Side-chain replacements in an antibody Fv against a DUF1330 domain-containing protein

Target, a DUF1330 domain-containing protein from the Bacteroidota/Chlorobiota group: MKNYIITQFIFLNEGKEEDFLQYEEAVLPLLKNHNGLLRWRIRPDKENIIHPAGDEQPFEIHIVYFDSKDDFLAYKNDPERLKHTGLAESAVKKIILIESEGTNRNEK

Starting Fv: VH: QVQLQQSGGGSVKPGGSLKLSCSASGFTVKSAYVSWVRQTPEKRLEWVASMIGPPVELYPDTVKGRFTISRDTVKNIVYLQMSSLRSEDTAMYYCVRNLDDHSYWGQGTTVTVSS VL: DVLLTQTPLSLPVSLGEQASISCRSSQSLLDYFGFTSLEWYLQKPGQSPKLLIYKVSNRASGVPDRFSGSGSGTDFTLKISRVEAEDLGIYYCFQSKAIPFTFGGGTKLEIK

In silico complex, binder last:
């Protein structure tokens, strides 16, 4: 059972999609080194966002599970991830972040 | 209850070595995020080391190559090995465990480096 | 390196007055994940530092509600609505967005 959950709605600067995908290719594989699991990586179509009240559309939505807060902090501060921080900062316009805690019980 | 009990400080001459200990209770140090922070005689606080998971150790350039953070998971102790000590390393050293809304600091250990 | 500049360096107050301490960062403390990793600590005489505020505005466990944090990006403020004798000491801001992690220079809260 995962104890710490990060949900991100990721909005990109115009024309930065390829740079962001390059960032993801480098850093998402590191999650497994820190007891992290990319549970959902969703790329919504504009047509499938039902209430787009003129607001910006997220490029991707991520839901990531970690066994603990310590594991998240280890991922966040991993030197291999930090090599790519500049690429993410240039590509990402904003993030809507939700952090939550899971139960320690197994599902089913 | 989380507690951090420190030991191992003292006085040394420049170029000397010391090993600081931080005995933890209330959590295991095996995969815990633990840091060392020092306070200079001028009361400035400086981060000097962090250990996150076994492969990840972080240091500022001012101590990189001279200080090493490590752990003993059987005794549940975090260490700071200090070598090539300089007078500017004179400080009160704290081990620290932060978890967002809680902060756990050891009582502090004095290190004095002087001729 | 991220420089945190605190003002004032010394803040004399009368008990019961409001106090306000500023922390300015040389770069934005908003990270990729959407956190702003800015904390406030109080060190009372003869004690270890104690966490007051984390993530800009959240009070740590057991911290009285007369303490409040605010700010965003590069500018942050700690307020004490009614200073009590137990609040005297040195206040530090701290950032853990960028390595090396850094503290502000401190603000000494003392009796006027």
């Amino acid at each position: 059972m995962k104890n710490y959950i990060i949900t991100q709605f990721i909005f990109l600067n115009e024309g930065k999609e390829e740079d962001f995908l390059q960032y993801e290719e480098a850093v998402l594989p590191l999650l497994k080194n820190h007891n992290g699991l990319l549970r959902w990586r969703i790329r919504p179509d504009k047509e499938n966002i039902i209430h787009p009240a003129g607001d910006e559309q997220p490029f991707e939505i991520h839901i990531v599970y970690f066994d603990s807060k310590d594991d998240f902090l280890a991922y966040k501060n991993d030197p291999e991830r930090l090599k790519h921080t500049g690429l993410a900062e240039s590509a990402v316009k904003k993030i809507i972040l939700i952090e939550s805690e899971g139960t320690n019980r197994n599902e089913k | 209850q989380v507690q951090l009990q420190q030991s191992g400080g003292g006085s040394v001459k420049p170029g000397g070595s010391l090993k600081l200990s931080c005995s933890a209770s209330g959590f295991t140090v095996k995969s815990a995020y633990v840091s060392w922070v020092r306070q200079t005689p001028e009361k400035r606080l400086e981060w000097v080391a962090s250990m996150i998971g076994p492969p990840v150790e972080l240091y500022p350039d001012t101590v990189k190559g001279r200080f090493t953070i490590s752990r003993d998971t059987v005794k549940n102790i975090v260490y700071l090995q200090m070598s090539s000590l300089r007078s500017e390393d004179t400080a009160m050293y704290y081990c620290v465990r932060n978890l967002d809304d809680h902060s756990y600091w050891g009582q502090g250990t004095t290190v004095t480096v002087s001729s | 390196d991220v420089l945190l500049t605190q003002t004032p360096l010394s803040l004399p107050v009368s008990l019961g007055e409001q106090a306000s301490i500023s922390c300015r960062s040389s770069q934005s403390l908003l990270d990729y994940f959407g956190f702003t990793s800015l904390e406030w600590y109080l060190q009372k005489p003869g004690q270890s530092p104690k966490l007051l505020i984390y993530k800009v505005s959240n009070r740590a466990s057991g911290v009285p509600d007369r303490f409040s944090g605010s700010g965003s990006g590069t500018d942050f403020t700690l307020k004490i609505s009614r200073v009590e004798a137990e609040d005297l000491g040195i206040y530090y801001c701290f950032q853990s967005k960028a390595i090396p992690f850094t503290f502000g220079g401190g603000t000494k809260l003392e009796i006027k």

Heavy- and light-chain residues carry the prefixes H: and L:, and target residues have none. Numbering is sequential along each chain and follows no antibody scheme.

The site centres on the target helix running from Lys69 to Asn77. The heavy chain covers Leu73, Ala74 and Asn77 and forms salt bridges with Lys69 and Asp70. Light-chain CDR-L1 pairs L:Asp31 with Lys76 and lays three aromatic side chains across Phe72 and the neighbouring helices and strands. All structures and effects described here come from structure prediction, with no measurement of binding. Each design is built on and compared with the best so far, called the template.

Design 1. H:I52L alters a CDR-H2 isoleucine that lies against Leu73, Ala74 and Asn77. The modelled interaction gets stronger, and this design becomes the template. Leucine keeps Leu73 and Ala74 but loses Asn77, so the contacts alone do not explain the gain.

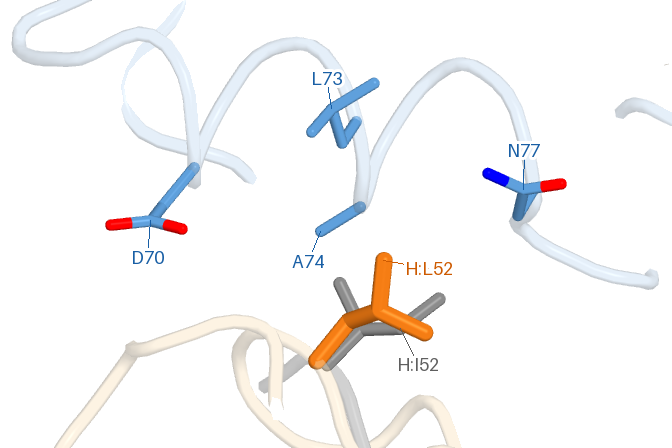
H:I52L near Asp70, Leu73, Ala74 and Asn77, with the old side chain in gray, the new one in orange and target residues in blue. In every panel, a dashed line is a polar contact in that particular model; a bond that most other predictions lack is treated as absent in the text.

Design 2. L:Y32K + L:F35L replaces two CDR-L1 aromatics. L:Tyr32 contacts Phe20, Tyr23, Ala88 and Val92, while L:Phe35 contacts Ile6, Phe72, Leu97 and Glu99. The pair is expected to reduce affinity and is dropped. Lysine meets only Ala88 and Glu89; leucine keeps Phe72 and Leu97 and adds Lys76, but loses Ile6 and Glu99. Poorer coverage of these largely nonpolar patches is a likely cause, through either replacement or both.

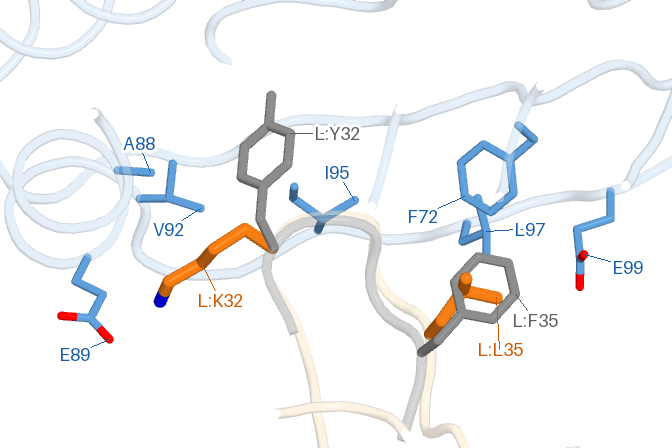
L:Y32K + L:F35L with Phe72, Ala88, Glu89, Val92 and Leu97.

Design 3. H:P55R + L:S37E changes a CDR-H2 proline with no persistent target contact and a CDR-L1 serine that only grazes Lys76. The modelled interaction strengthens, and both replacements enter the template. H:Arg55 rests against Asn33, and L:Glu37 forms a salt bridge with Lys76. H:Leu52 now reaches Asn77, H:Leu58 reaches Pro79 and L:Asp31 settles against Lys76, although the bridge from L:Lys55 to Glu99 is lost. A second carboxylate plausibly suits the positive Lys76, but the two replacements are not separated.

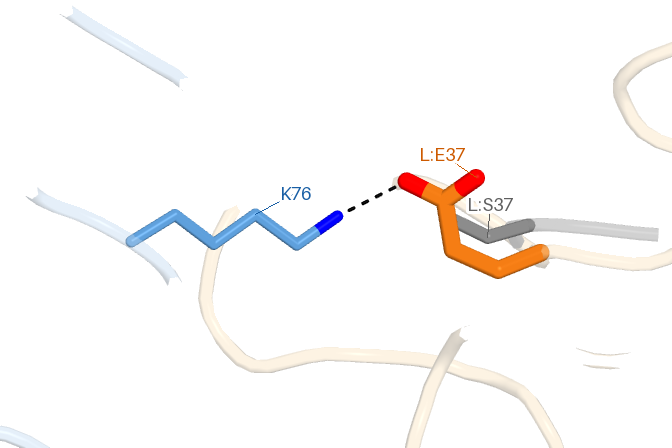
L:S37E beside Lys76.

Design 4. H:Y33F + H:L52I + L:F101W spans three loops. In CDR-H1, H:Tyr33 contacts Leu73 and has a backbone hydrogen bond with Asp70; H:Leu52 covers Leu73, Ala74 and Asn77; and L:Phe101 in CDR-L3 brushes Asn77. Predicted affinity is essentially unchanged, so the template stays. Tryptophan sits more fully against Asn77, isoleucine keeps the same partners, and H:Phe33 retains Leu73 without the hydrogen bond. These shifts, with gains and losses elsewhere, may cancel.

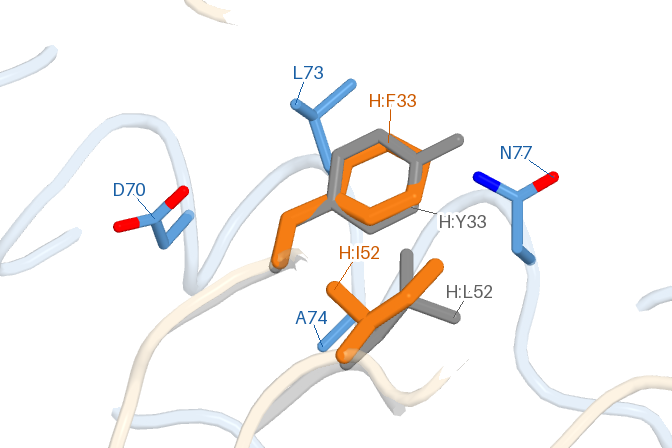
H:Y33F + H:L52I with Asp70, Leu73, Ala74 and Asn77.

Design 5. H:Y33F + H:P54K removes the hydroxyl from the tyrosine beside Asp70 and Leu73 and replaces a CDR-H2 proline that makes no lasting contact. The modelled interaction holds level, and neither replacement is adopted. Phenylalanine preserves both contacts, and lysine finds no stable partner, which fits the lack of effect.

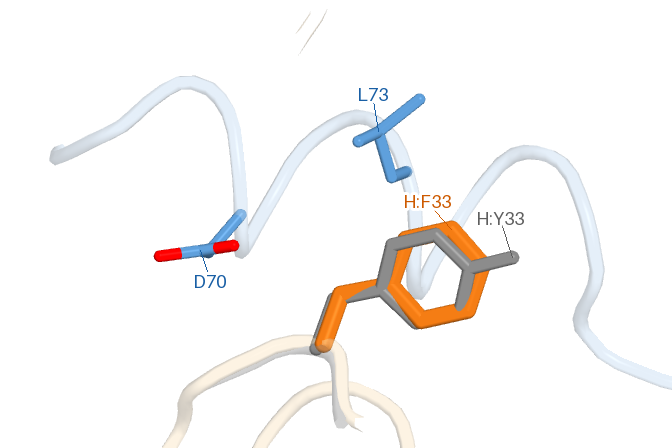
H:Y33F beside Asp70 and Leu73.

Design 6. L:K97P replaces the CDR-L3 lysine that forms a salt bridge with Glu89. This is expected to reduce affinity, and the lysine is retained. Proline has no consistent target contact. H:Leu99 also loses Lys69 and L:Ile99 loses Leu82, although L:Lys55 regains its bridge to Glu99. The cost probably reflects the missing charge pair, proline's restriction of the loop backbone, or both.

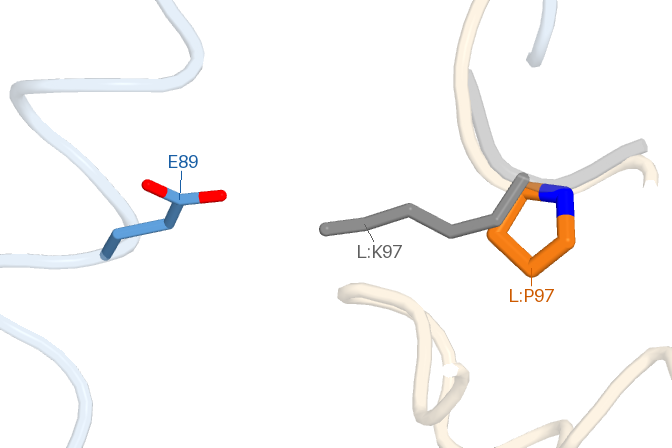
L:K97P with Glu89.

Design 7. L:F33Y adds a hydroxyl to the CDR-L1 ring that lies among Phe72, Tyr75, Lys76 and Arg81. Little change in affinity is predicted, and the template keeps phenylalanine. Tyrosine holds Phe72 and Lys76 while exchanging Tyr75 and Arg81 for the strand residues Gln8 and Leu97. The two arrangements appear to serve about equally well.

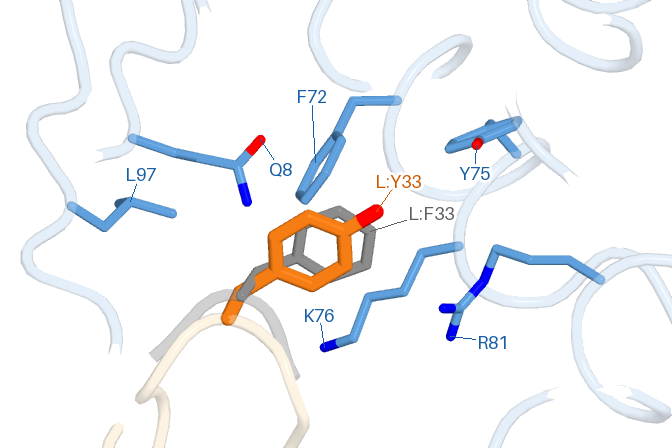
L:F33Y among Gln8, Phe72, Tyr75, Lys76, Arg81 and Leu97.

Design 8. H:L52Y + L:Y32F + L:F33W changes the leucine over Leu73, Ala74 and Asn77, the tyrosine at the Phe20 patch and the phenylalanine beside Phe72 and Tyr75. The modelled interaction gets weaker, and the set is discarded. All three positions keep their partners, with L:Phe32 adding Ile95 and L:Trp33 adding Gln8. However, L:Asp31 fits less closely against Lys76, and L:Ile99 loses Leu82. The larger rings may displace their neighbours, but the contacts offer no clear explanation.

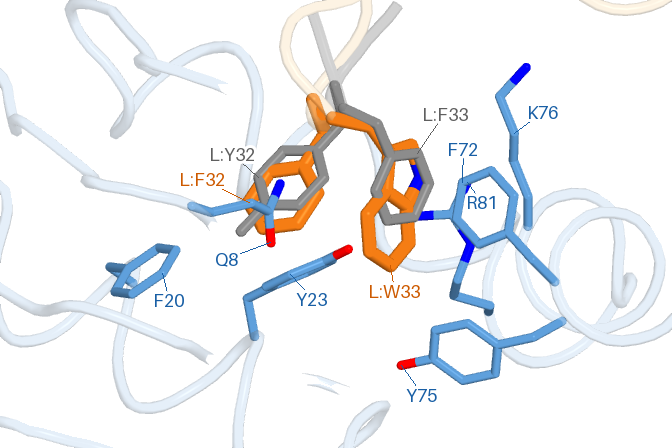
L:Y32F + L:F33W with Gln8, Phe20, Tyr23, Phe72 and Tyr75.

Design 9. H:L52I + H:P54K + H:D100Y restores isoleucine over Leu73, Ala74 and Asn77, replaces the noncontacting proline and changes a CDR-H3 aspartate. That aspartate bridges to Lys69 but also lies near the like-charged Glu99. The combination is expected to enhance affinity and becomes the template. H:Tyr100 lies against Phe72 and Leu73, while H:Asp101 takes over the Lys69 bridge. H:Val56 gains Ala74, and L:Glu37 fits more closely against Lys76; H:Ile52 and H:Lys54 add no partners. Added nonpolar contact and reduced repulsion could explain the gain, although no replacement is isolated.

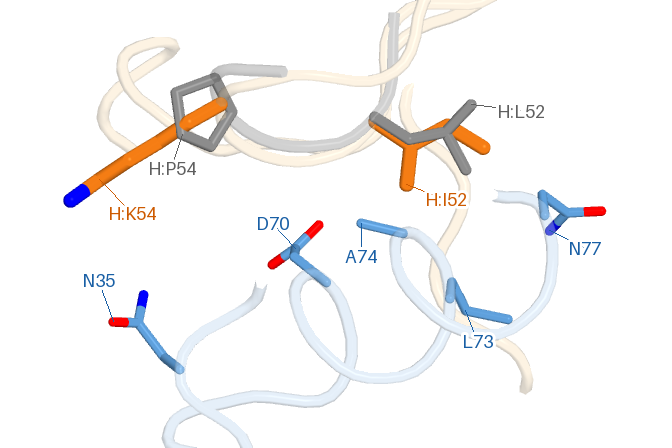
H:L52I + H:P54K with Asn35, Asp70, Leu73, Ala74 and Asn77.

Design 10. H:Y33F + H:V56T + L:F33Y alters the tyrosine at Asp70 and Leu73, a CDR-H2 valine touching Ala74 and Asp78, and the ring between Phe72 and Arg81. The modelled interaction weakens, leaving the template in place. H:Phe33 keeps its contacts, threonine only skims the target, and L:Tyr33 again shifts toward Gln8 and Leu97. L:Phe35 loses Ile6, and L:Ser96 loses its backbone hydrogen bond with Lys76. Loosening on either chain could be responsible.

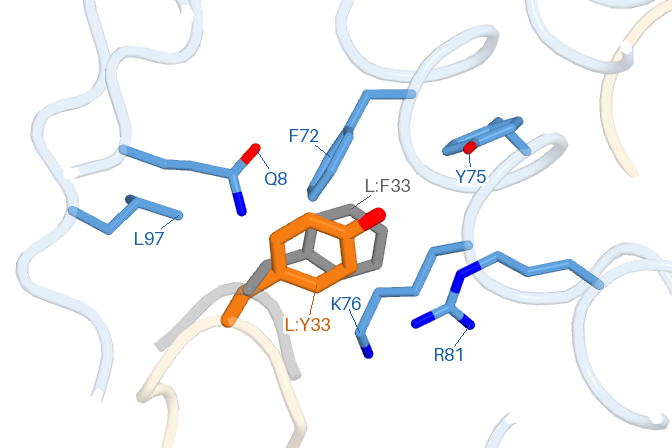
L:F33Y with Gln8, Phe72, Tyr75, Lys76, Arg81 and Leu97.

Design 11. H:Y33F + H:V56T repeats only the heavy-chain replacements, at the tyrosine contacting Asp70 and Leu73 and the valine contacting Ala74 and Asp78. Reduced affinity is expected, and the pair is not kept. Phenylalanine preserves its contacts, whereas threonine makes only glancing contact with His34, Ala74, Asn77 and Pro79. Threonine has a hydroxyl in place of one valine methyl group, which may suit the nonpolar Ala74 less well.

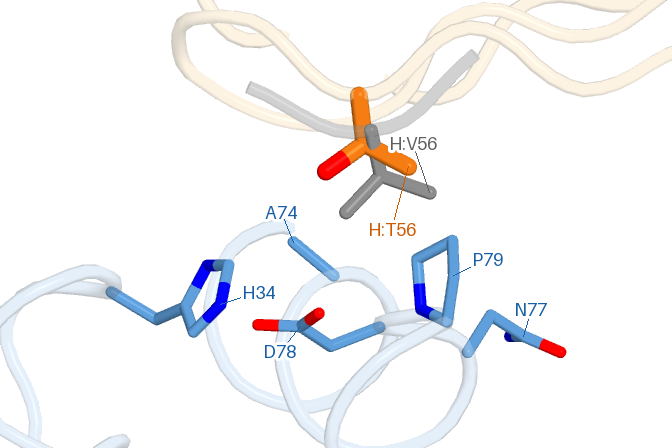
H:V56T with His34, Ala74, Asn77, Asp78 and Pro79.

Design 12. H:Y100W enlarges the CDR-H3 ring resting on Phe72 and Leu73. The modelled interaction is about as strong as before, and tyrosine stays. Tryptophan keeps both partners and extends to Tyr4 and Lys69. Either aromatic seems sufficient to cover the helix here, with no evident benefit from the extra reach.

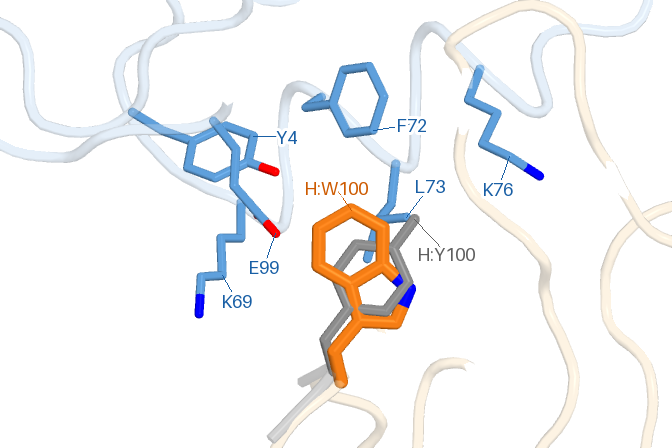
H:Y100W with Tyr4, Lys69, Phe72 and Leu73.

Design 13. H:A32N + L:F35K + L:S96Y changes a CDR-H1 alanine grazing Asp70, the phenylalanine on Ile6, Phe72, Leu97 and Glu99, and the CDR-L3 serine with a backbone hydrogen bond to Lys76. The modelled interaction gets much weaker, and all three are dropped. Asparagine still only grazes Asp70. Lysine bridges to Glu99 but gives up Ile6 and Phe72, and tyrosine loses the Lys76 hydrogen bond. The bridge from H:Arg97 to Asp70 also disappears. One new charge pair apparently cannot offset these combined losses.

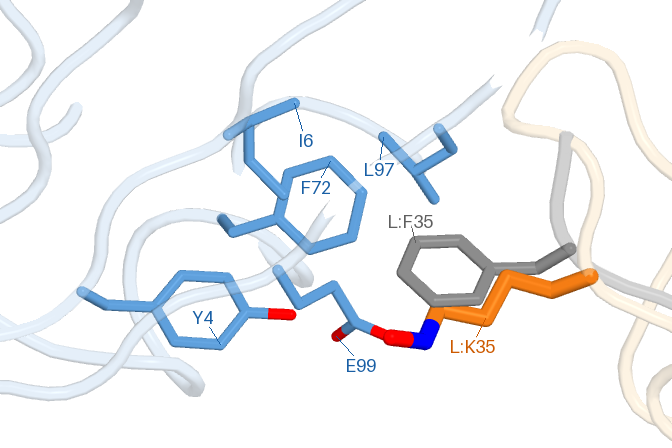
L:F35K with Tyr4, Ile6, Phe72, Leu97 and Glu99.

Design 14. H:Y100D + L:F33M + L:S96Q replaces the tyrosine on Phe72 and Leu73, the phenylalanine among Phe72, Tyr75, Lys76 and Arg81, and the serine bonded to Lys76. The set is expected to reduce affinity and is not carried forward. Aspartate takes the Lys69 bridge back from H:Asp101 but lacks the ring's contacts. Methionine keeps only Phe72 and Lys76, and glutamine has no stable partner. L:Tyr32 gains hydrogen bonds to Tyr23 and Arg81 while leaving Phe20. Thinner coverage of the central helix probably outweighs those bonds.

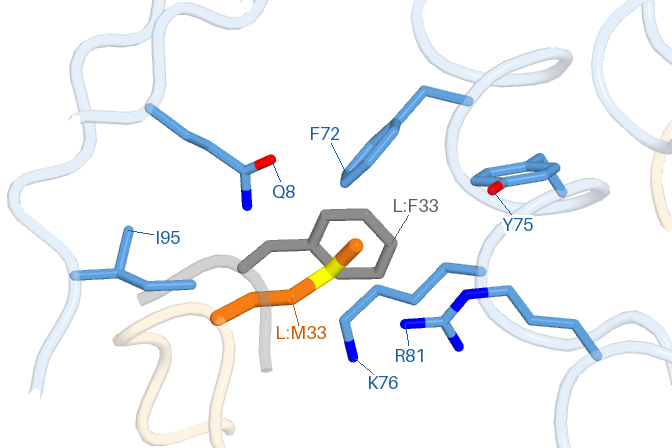
L:F33M with Phe72, Tyr75, Lys76 and Arg81.

Design 15. H:L99D + L:F33G + L:F35Y alters the CDR-H3 leucine against Lys69 and both light-chain phenylalanines that contact Phe72. A large reduction in affinity is expected, so the template is retained. Aspartate makes no lasting contact, glycine scarcely reaches the target, and tyrosine holds only Phe72 and Leu97. H:Tyr100 loses Leu73, and H:Asp101 loses its Lys69 bridge. Glycine may leave a cavity and loosen the loop, though its share of the effect is unresolved.

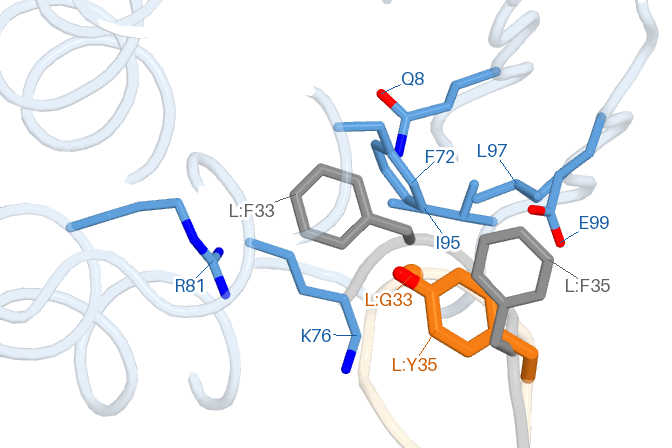
L:F33G + L:F35Y with Gln8, Phe72, Lys76, Ile95 and Leu97.

Design 16. H:Y33F alone changes the tyrosine contacting Asp70 and Leu73. Predicted affinity remains about the same, and the template is unchanged. Both contacts persist, as is reasonable for a hydrogen bond made through the backbone. The hydroxyl appears dispensable, which points to H:V56T as the likely liability in designs 10 and 11.

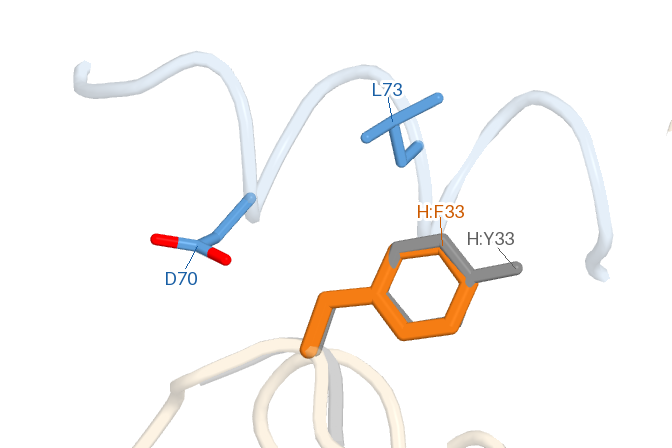
H:Y33F with Asp70 and Leu73.

Design 17. H:Y33R + H:G53K + H:R55L replaces the same tyrosine, a CDR-H2 glycine brushing Asp70 and Ala74, and the arginine against Asn33. The modelled interaction becomes far weaker, and the set is rejected. H:Arg33 keeps Leu73 but loses the Asp70 hydrogen bond. H:Lys53 contacts Asp70 and bridges to Asp71, while H:Leu55 meets Asn33 and His34. Elsewhere, H:Asp101 loses its Lys69 bridge, H:Val56 leaves Asp78, and L:Glu37 sits less closely against Lys76. The long new side chains may gain local contacts at the expense of the overall fit.

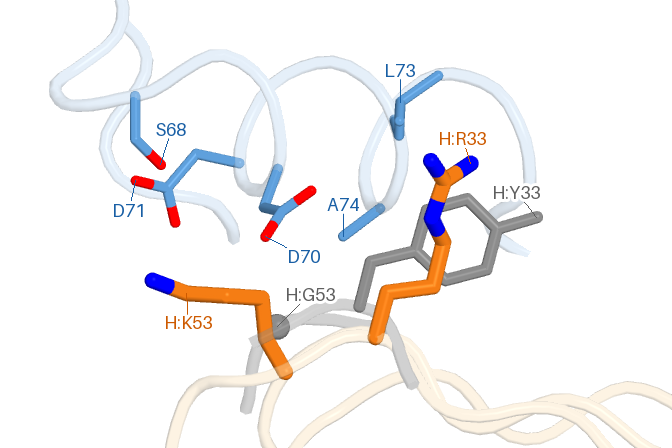
H:Y33R + H:G53K with Ser68, Asp70, Asp71, Leu73 and Ala74.

The best overall is design 9, which differs from the start by H:P54K + H:P55R + H:D100Y + L:S37E, the early H:I52L having been reversed. Its modelled interaction is much stronger than that of the starting Fv, and its interface is predicted with confidence.

Final Fv: VH: QVQLQQSGGGSVKPGGSLKLSCSASGFTVKSAYVSWVRQTPEKRLEWVASMIGKRVELYPDTVKGRFTISRDTVKNIVYLQMSSLRSEDTAMYYCVRNLYDHSYWGQGTTVTVSS VL: DVLLTQTPLSLPVSLGEQASISCRSSQSLLDYFGFTELEWYLQKPGQSPKLLIYKVSNRASGVPDRFSGSGSGTDFTLKISRVEAEDLGIYYCFQSKAIPFTFGGGTKLEIK

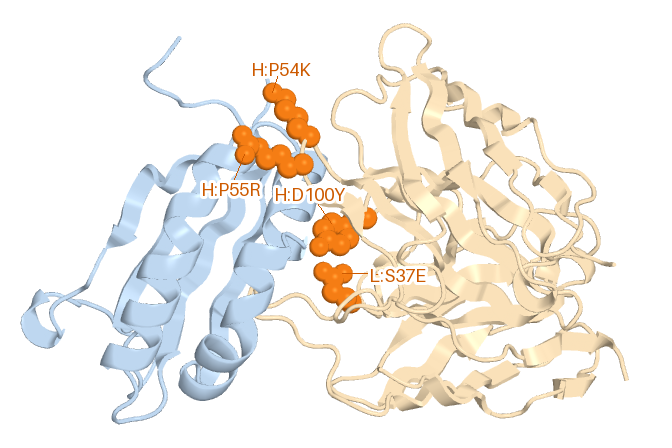
The final complex, with the target in pale blue, the Fv in pale orange and side chains that differ from the start as orange spheres.

Against this target, the predictions favor aromatic coverage of Phe72, Leu73 and the adjoining nonpolar surface, supplied by L:Tyr32, L:Phe33, L:Phe35 and H:Tyr100. Tyrosine is tolerated in place of L:Phe33, and tryptophan in place of H:Tyr100. Around Ala74 they favor aliphatic side chains: isoleucine or leucine at H:52, and valine over threonine at H:56. Either tyrosine or phenylalanine serves at H:33.

Around this core, the favored designs match the target's charges. Acidic L:Asp31 and L:Glu37 meet Lys76, and H:Asp101 meets Lys69, while basic H:Arg97, L:Lys55 and L:Lys97 meet Asp70, Glu99 and Glu89, respectively. The predictions argue against proline at L:97. From combined replacements only, they also disfavor nonaromatic residues in place of the CDR-L1 rings, aspartate at H:100, and large side chains in place of L:Ser96 or H:Gly53. A new salt bridge or extra contact is not expected to enhance affinity when it costs the existing packing and charge pairs.